# Editing a minibinder against a bS18 acetyltransferase

The target was [ribosomal protein bS18]-alanine N-acetyltransferase from Solirubrobacterales: MHTPSVTIRSLGYSDLPQVISIERRAFPTPWSLAMFVLELSKPSGVCLAGVEDGRVVGYLICSRYADVWHLMNIAIDPPMRRRGIATALLEEMIARAGEDASYTLEVRPSNGTAIALYERFGFRSAGTRRRYYQDTG

The starting design was a 64-residue minibinder: MLYFIKVFFIDKAELVTLFSGEDFEKVKKLFEIIKTSYGKSVVLFIDEDGNAFDYYENQNDDAQ

Co-folded model of the target and the binder:
């Protein structure tokens, strides 16, 4: 059983040192600490951690603005990829946002794996921006 | 509408509200005065909905 030990929970400020370490490993242009703090400080967002053996192995940052959910960042620690953790994070985000939620998504150009995952969830690229909208019909 | 100055203290992983007020310009001026006053921290100037007007990261930059 590969992934049953991964728990999805709310991301807290005390997780940020581990989050920053993953962010720097996962992306050539990582978010700053300030970006994470800002998103966590918002009252209406959904910020999630994937945890295995007491360790953060992935995270998702989603902000709500004008009744649209904006998926700002998703990352899995590179050694932990391809274990269904990103899927679990997205499923939990959708569950928390509710069935009537609308989404936009930002994705870094370097994150082709995230693009493929979003398309599996029914999100589609719009125009020349790397934004995705949920397409359930 | 309320405006806030909050500080995230990196070593303690805590976000603390330093000031809140209804006057945007007064809070903005205070932010500019105090934003460099904390060691390893992120200082936020935000509204009650979490929208940032500005922020400042006091990190150990890579100068060490």
């Amino acid at each position: 059983m590969h992934t049953p030990s991964v728990t999805i929970r709310s991301l807290g400020y005390s997780d940020l040192p581990q989050v920053i370490s993953i962010e720097r490993r996962a992306f050539p242009t990582p978010w700053s600490l300030a970006m994470f703090v800002l998103e966590l400080s918002k009252p209406s967002g959904v910020c999630l951690a994937g945890v295995e053996d007491g360790r953060v192995v992935g995270y998702l940052i989603c902000s709500r603005y004008a009744d649209v959910w904006h998926l700002m960042n998703i990352a899995i620690d590179p050694p932990m990829r391809r274990r269904g953790i990103a899927t679990a994070l997205l499923e939990e985000m959708i569950a928390r946002a509710g069935e009537d939620a609308s989404y936009t998504l930002e994705v870094r150009p370097s994150n082709g794996t995230a693009i493929a995952l979003y398309e599996r969830f029914g999100f589609r690229s719009a125009g020349t921006r790397r934004r995705y909208y949920q397409d359930t019909g | 509408m309320l405006y806030f100055i909050k500080v995230f203290f990196i070593d303690k992983a805590e976000l603390v509200t330093l000031f809140s007020g209804e006057d945007f310009e007064k809070v903005k001026k205070l932010f500019e005065i105090i934003k460099t006053s904390y060691g390893k921290s992120v200082v936020l100037f935000i509204d009650e909905d979490g929208n940032a007007f500005d922020y400042y990261e006091n990190q150990n930059d890579d100068a060490q």

All structures and binding outcomes here were computed rather than measured.

The site lay mainly on two helical stretches of the target, Tyr13 to Pro17 and Leu33 to Ser41. Several loop residues, including Ser32, Lys42 and Pro43, bordered them. The binder met this surface with its strands and loops. Each variant was made from the best design so far, called the current lead.

## Strand 2 and its surroundings

The first variant changed binder Glu14, which had no lasting target contact, to Lys. The edit was expected to leave the complex about as stable as before, and it was not kept. Lys14 also stayed clear of the target, which probably explained why reversing the charge mattered little.

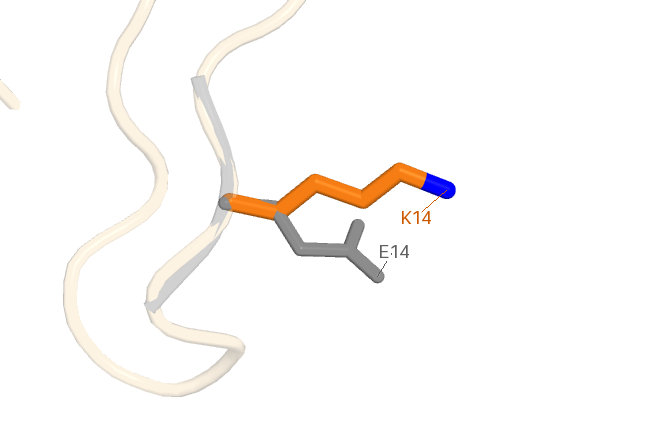
Binder Glu14 to Lys, with the old side chain gray and the new one orange; target residues, blue in close-ups, are too distant to appear here. Here and below, any dashes link polar atoms that lie close in one sampled model; the description keeps to bonds found in a majority of the models.

The next variant combined Ile10 to Thr, Leu15 to Phe, Leu44 to Ala and Tyr55 to Gln. Ile10 had touched target Leu33, Leu15 target Tyr13 and Ser41, and Tyr55 target Ala34, while Leu44 grazed target Val37 and Ser41. Predicted binding went down. The binder could not be placed reliably, so lost nonpolar surface was only a possible cause.

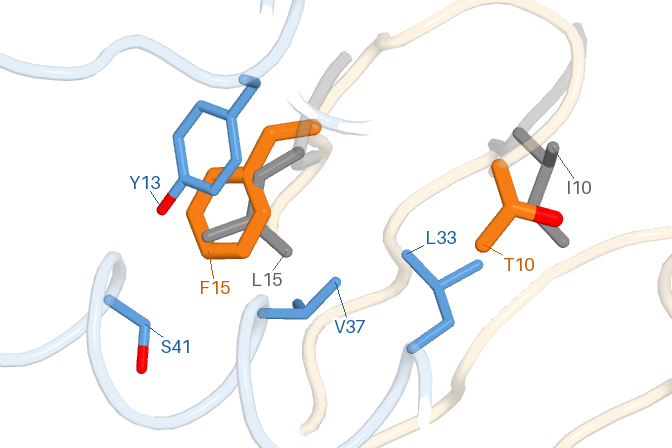
Binder Leu15 to Phe and Ile10 to Thr, laid onto the earlier pose, with target Tyr13, Leu33, Val37 and Ser41.

Ala13 to Glu came with Lys35 to Ser, Asp49 to Asn and Asn60 to Ser. Ala13 had rested on target Ser14 and Asp49 had brushed target Lys42 and Pro43; the others lacked steady contacts. The model suggested looser binding than the current lead's, with no dependable pose. A carboxylate at position 13 may have been costly to bury, but that edit was not isolated.

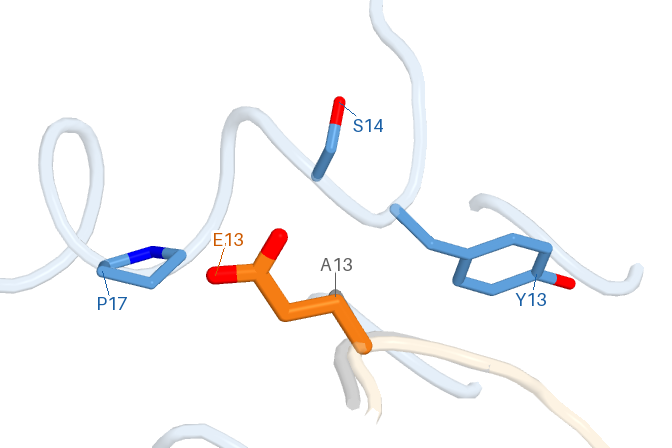
Binder Ala13 to Glu, with target Tyr13, Ser14 and Pro17.

Binder Leu15, which lay against target Tyr13 and Ser41, was then changed alone to Lys. The predicted grip was looser than before. The new contacts were uncertain, but a charged group probably suited the aromatic ring's surroundings less well than a branched hydrocarbon did.

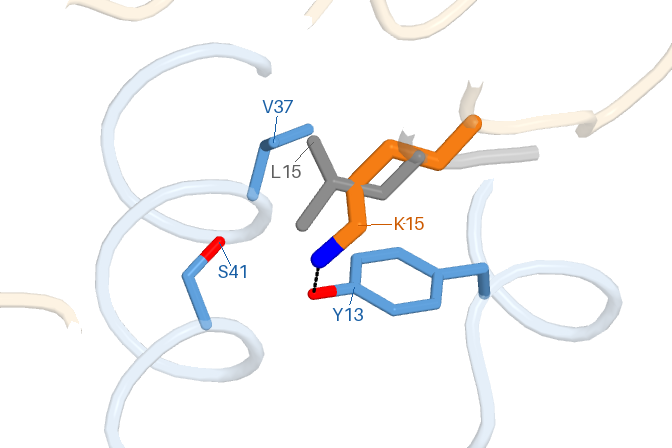
Binder Leu15 to Lys, with target Tyr13, Val37 and Ser41.

Another variant joined Ile10 to Trp, Val42 to Tyr and Gly50 to Glu. Ile10 and Val42 had shared target Leu33, Val42 also met target Ala34, and Gly50 skimmed target Leu38, Lys42 and Pro43. These edits were expected to weaken the complex. No clear pose emerged, though the larger rings may have crowded target Leu33.

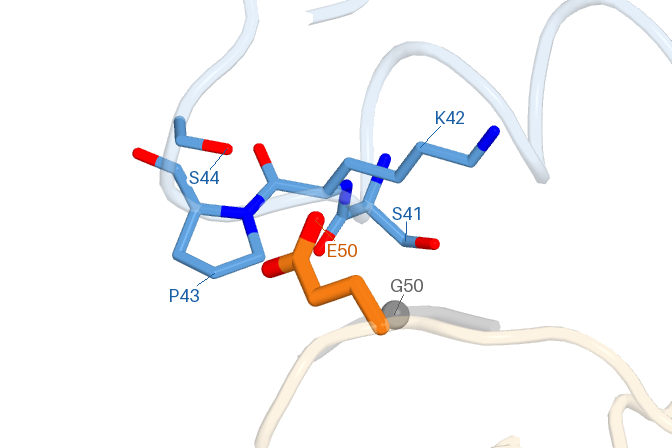
Binder Gly50 to Glu, laid onto the earlier pose, with target Ser41, Lys42, Pro43 and Ser44.

Still on the starting design, Ala13, beside target Ser14, was changed to Leu. Predicted binding rose greatly, and this variant became the current lead. Leu13 kept the contact with target Ser14 and reached Pro17, while binder Leu44 and Tyr55 settled against target Leu38. The longer nonpolar side chain apparently filled space that alanine had left open and helped seat the other strands.

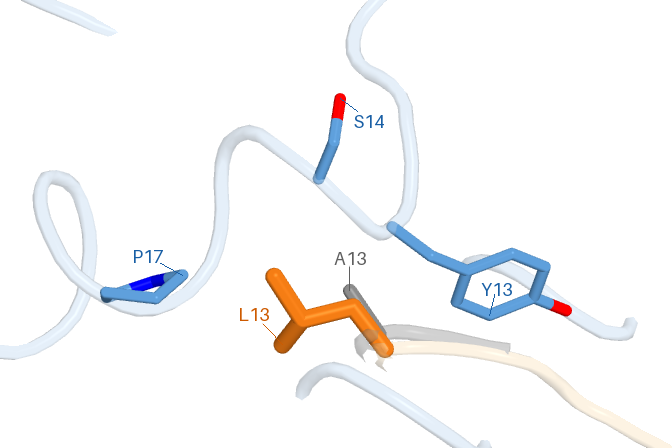
Binder Ala13 to Leu, with target Tyr13, Ser14 and Pro17.

## Strand 3 and the following loop

Binder Leu44, now against target Leu38, was changed to Val. The modeled complex suggested looser binding than the current lead's. Val44 still met target Leu38, and binder Val42 gained target Val37, so the contacts did not explain the loss. Valine's shorter reach may have made a poorer fit.

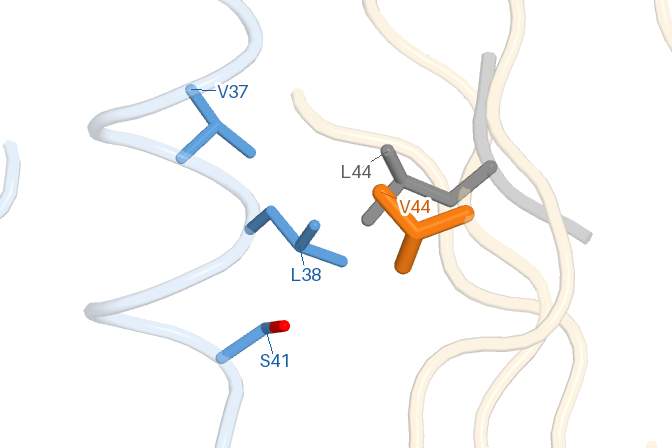
Binder Leu44 to Val, with target Val37, Leu38 and Ser41.

Binder Asn51, which grazed target Tyr65, was changed to Ala. The predicted grip was about the same, and the edit was left behind. Ala51 made no steady contact, suggesting that the glancing one had contributed little.

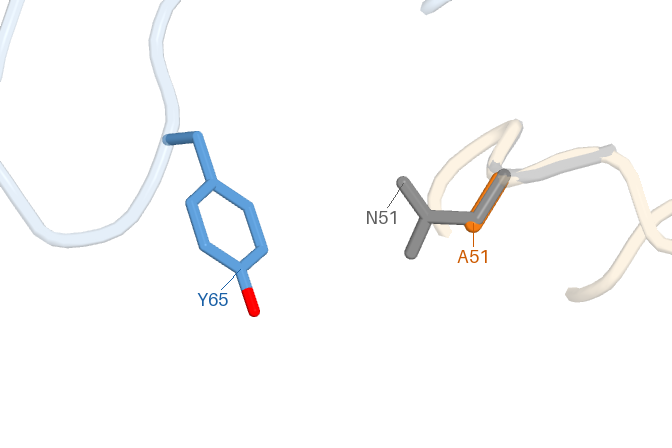
Binder Asn51 to Ala, with target Tyr65.

## The nonpolar face

Ile10 to Phe, Leu15 to Arg and Gly50 to Trp were tried together. Ile10 had contacted target Leu33, Leu15 target Tyr13 and Ser41, and Gly50, faintly, target Lys42 and Pro43. The edits were expected to weaken the complex greatly, and the binder's placement became uncertain. Arginine may have repeated lysine's difficulty at position 15, although either new ring could also have interfered.

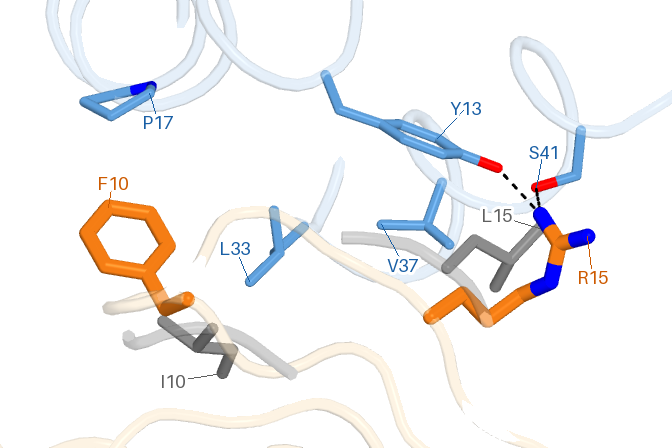
Binder Leu15 to Arg and Ile10 to Phe, with target Tyr13, Pro17, Leu33, Val37 and Ser41.

The next variant carried Phe8 to Met, Leu13 to Tyr and Glu48 to Leu. Phe8 had bridged target Tyr13, Leu16, Leu33 and Val37, Leu13 had covered target Ser14 and Pro17, and Glu48 had brushed target Pro43. Predicted binding fell sharply. Without a trustworthy pose, the loss of the bridging ring and excess bulk at position 13 both remained plausible causes.

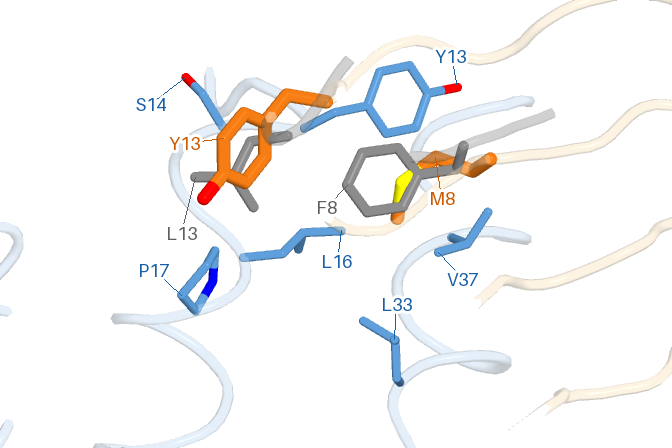
Binder Phe8 to Met and Leu13 to Tyr, with target Tyr13, Ser14, Leu16, Pro17, Leu33 and Val37.

Phe8 to Leu altered the same bridge, together with Asp49 to Glu and Ala52 to Leu. Asp49 had skirted target Lys42 and Pro43, and Ala52 had sat against target Leu38. The model suggested far looser binding and left the new contacts unresolved. Leucine may have been too small at position 8, too large at position 52, or both.

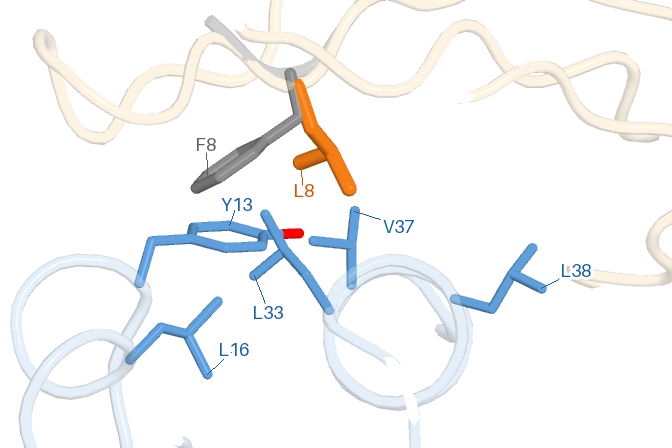
Binder Phe8 to Leu, laid onto the earlier pose, with target Tyr13, Leu16, Leu33, Val37 and Leu38.

Ile5 to Val and Asp11 to Lys accompanied Leu15 to Ile. Of the old residues, only Leu15 had steady partners, target Tyr13 and Ser41. The predicted grip was looser than before. Ile15 retained Tyr13 but lost Ser41. That loss might have mattered, but so might the edits away from the interface.

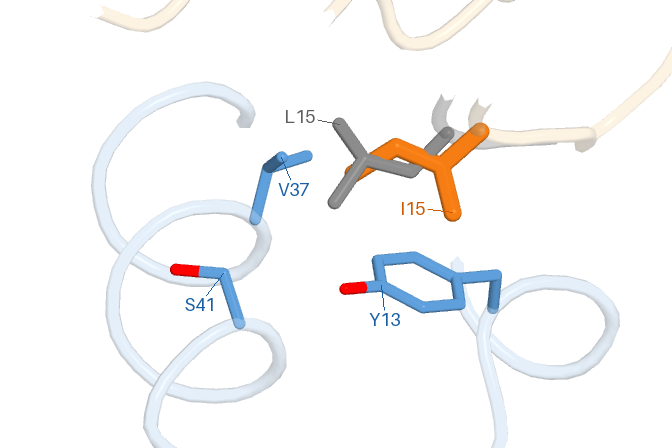
Binder Leu15 to Ile, with target Tyr13, Val37 and Ser41.

Ile5 to Val appeared again with Leu13 to Ile, Ile46 to Val and Ala52 to Gly. Leu13 had met target Ser14 and Pro17, Ala52 target Leu38, and Ile46, lightly, target Leu38 and Ser41. A much weaker complex was expected, and no reliable arrangement was found. Branching nearer the backbone at position 13, or removing side-chain carbons around target Leu38, could have spoiled the fit.

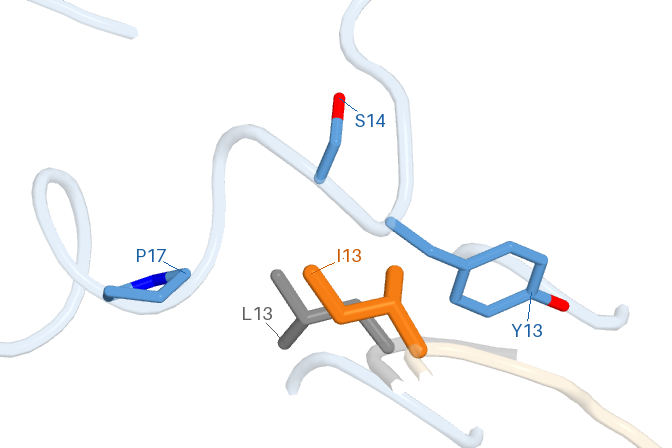
Binder Leu13 to Ile, with target Tyr13, Ser14 and Pro17.

## Around strands 4 and 2

Leu44 to Ser was combined with Asn51 to Lys and Glu57 to Gln. In the current lead, Leu44 lay on target Leu38, Asn51 grazed target Tyr65, and Glu57 only brushed target Ser32, Leu33 and Ala34. Predicted binding dropped steeply, leaving the pose in doubt. Shortening position 44 may have hurt, as it seemed to with valine, though the charge changes could have contributed.

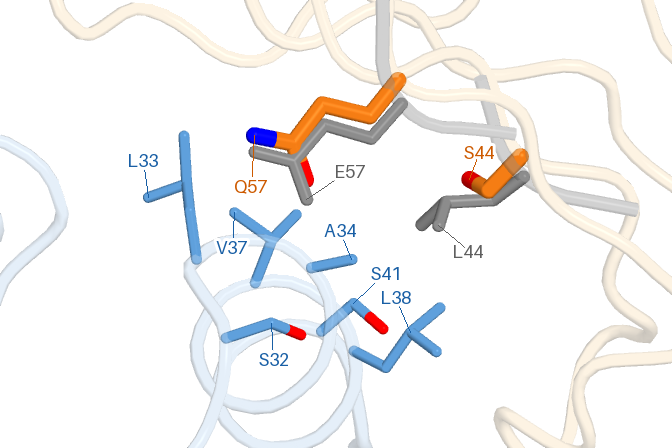
Binder Glu57 to Gln and Leu44 to Ser, with target Ser32, Leu33, Ala34, Val37, Leu38 and Ser41.

Another variant carried Phe4 to Lys, Ile33 to Lys, Tyr55 to Thr and Gln59 to Trp. Among these binder residues, only Tyr55 had steady contacts, with target Ala34 and Leu38. The modeled complex suggested tighter binding, and all four edits entered the current lead.

Thr55 scarcely reached target Ala34, but Trp59 lay against target Leu33. Binder Glu57 now formed hydrogen bonds to target Ser32 and the backbone of Leu33 and Ala34. A carboxylate suits the exposed backbone amides at the start of a helix, so these bonds and the new ring plausibly outweighed the lost tyrosine contacts. No single edit could be credited.

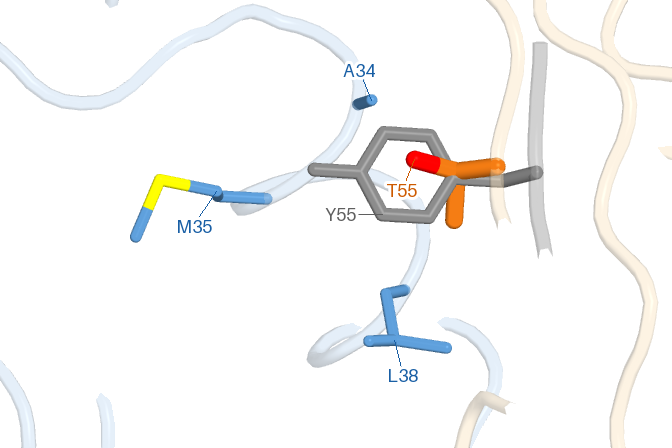
Binder Tyr55 to Thr, with target Ala34, Met35 and Leu38.

Glu14 to Lys and Leu15 to Ile were then combined with Phe31 to Tyr, in the binder's helix. Only Leu15 had steadily touched the target, at Tyr13 and Ser41. The predicted grip was tighter than before, and all three edits were kept.

Ile15 again retained only target Tyr13, and Lys14 and Tyr31 had no steady partners, but binder Val42 and Leu44 both gained target Val37. A small repacking may have helped. Since Ile15 had also appeared in a variant predicted to bind less well, its own effect remained unsettled.

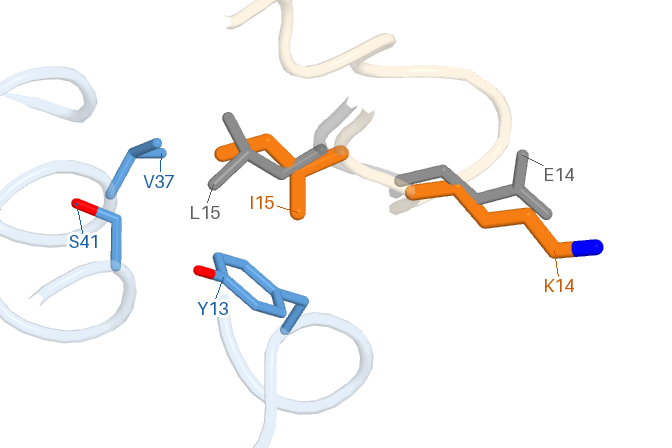
Binder Leu15 to Ile and Glu14 to Lys, with target Tyr13, Val37 and Ser41.

## The whole interface

This last variant was the best overall, predicted to bind far better than the start: MLYKIKVFFIDKLKIVTLFSGEDFEKVKKLYEKIKTSYGKSVVLFIDEDGNAFDTYENWNDDAQ

Its interface was modeled with confidence. It carried Phe4 to Lys, Ala13 to Leu, Glu14 to Lys, Leu15 to Ile, Phe31 to Tyr, Ile33 to Lys, Tyr55 to Thr and Gln59 to Trp.

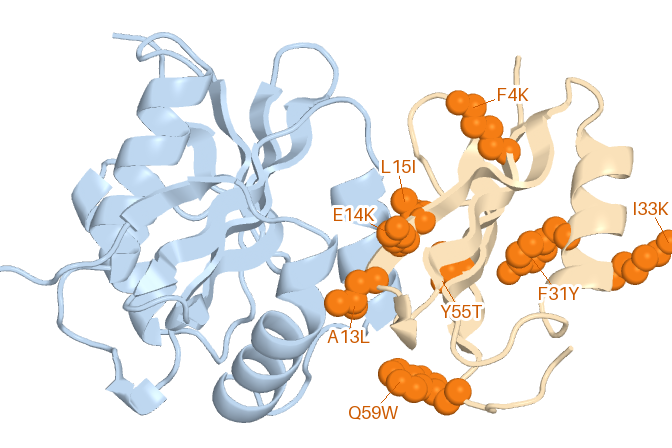
The final complex, with the target pale blue, the binder pale orange and side chains that differ from the start as orange spheres.

The predictions favored a closely fitted nonpolar face. Single edits supported leucine over alanine at binder position 13, reaching target Pro17, leucine over valine at 44, against target Leu38, and leucine over lysine at 15, beside target Tyr13, where isoleucine also served in the final combination.

Evidence elsewhere came from combined edits. The favored design kept Phe8 between the target's helices, Ile10 and Val42 on target Leu33, and a small Ala52 on target Leu38. It also placed Trp59 on target Leu33 and used Glu57 as a polar anchor near target Ser32. The predictions argued against charge at position 15 and shortening at 44 and, less certainly, against replacing Phe8, putting charged, aromatic or beta-branched residues at 13, or adding bulk at 10, 42, 50 and 52.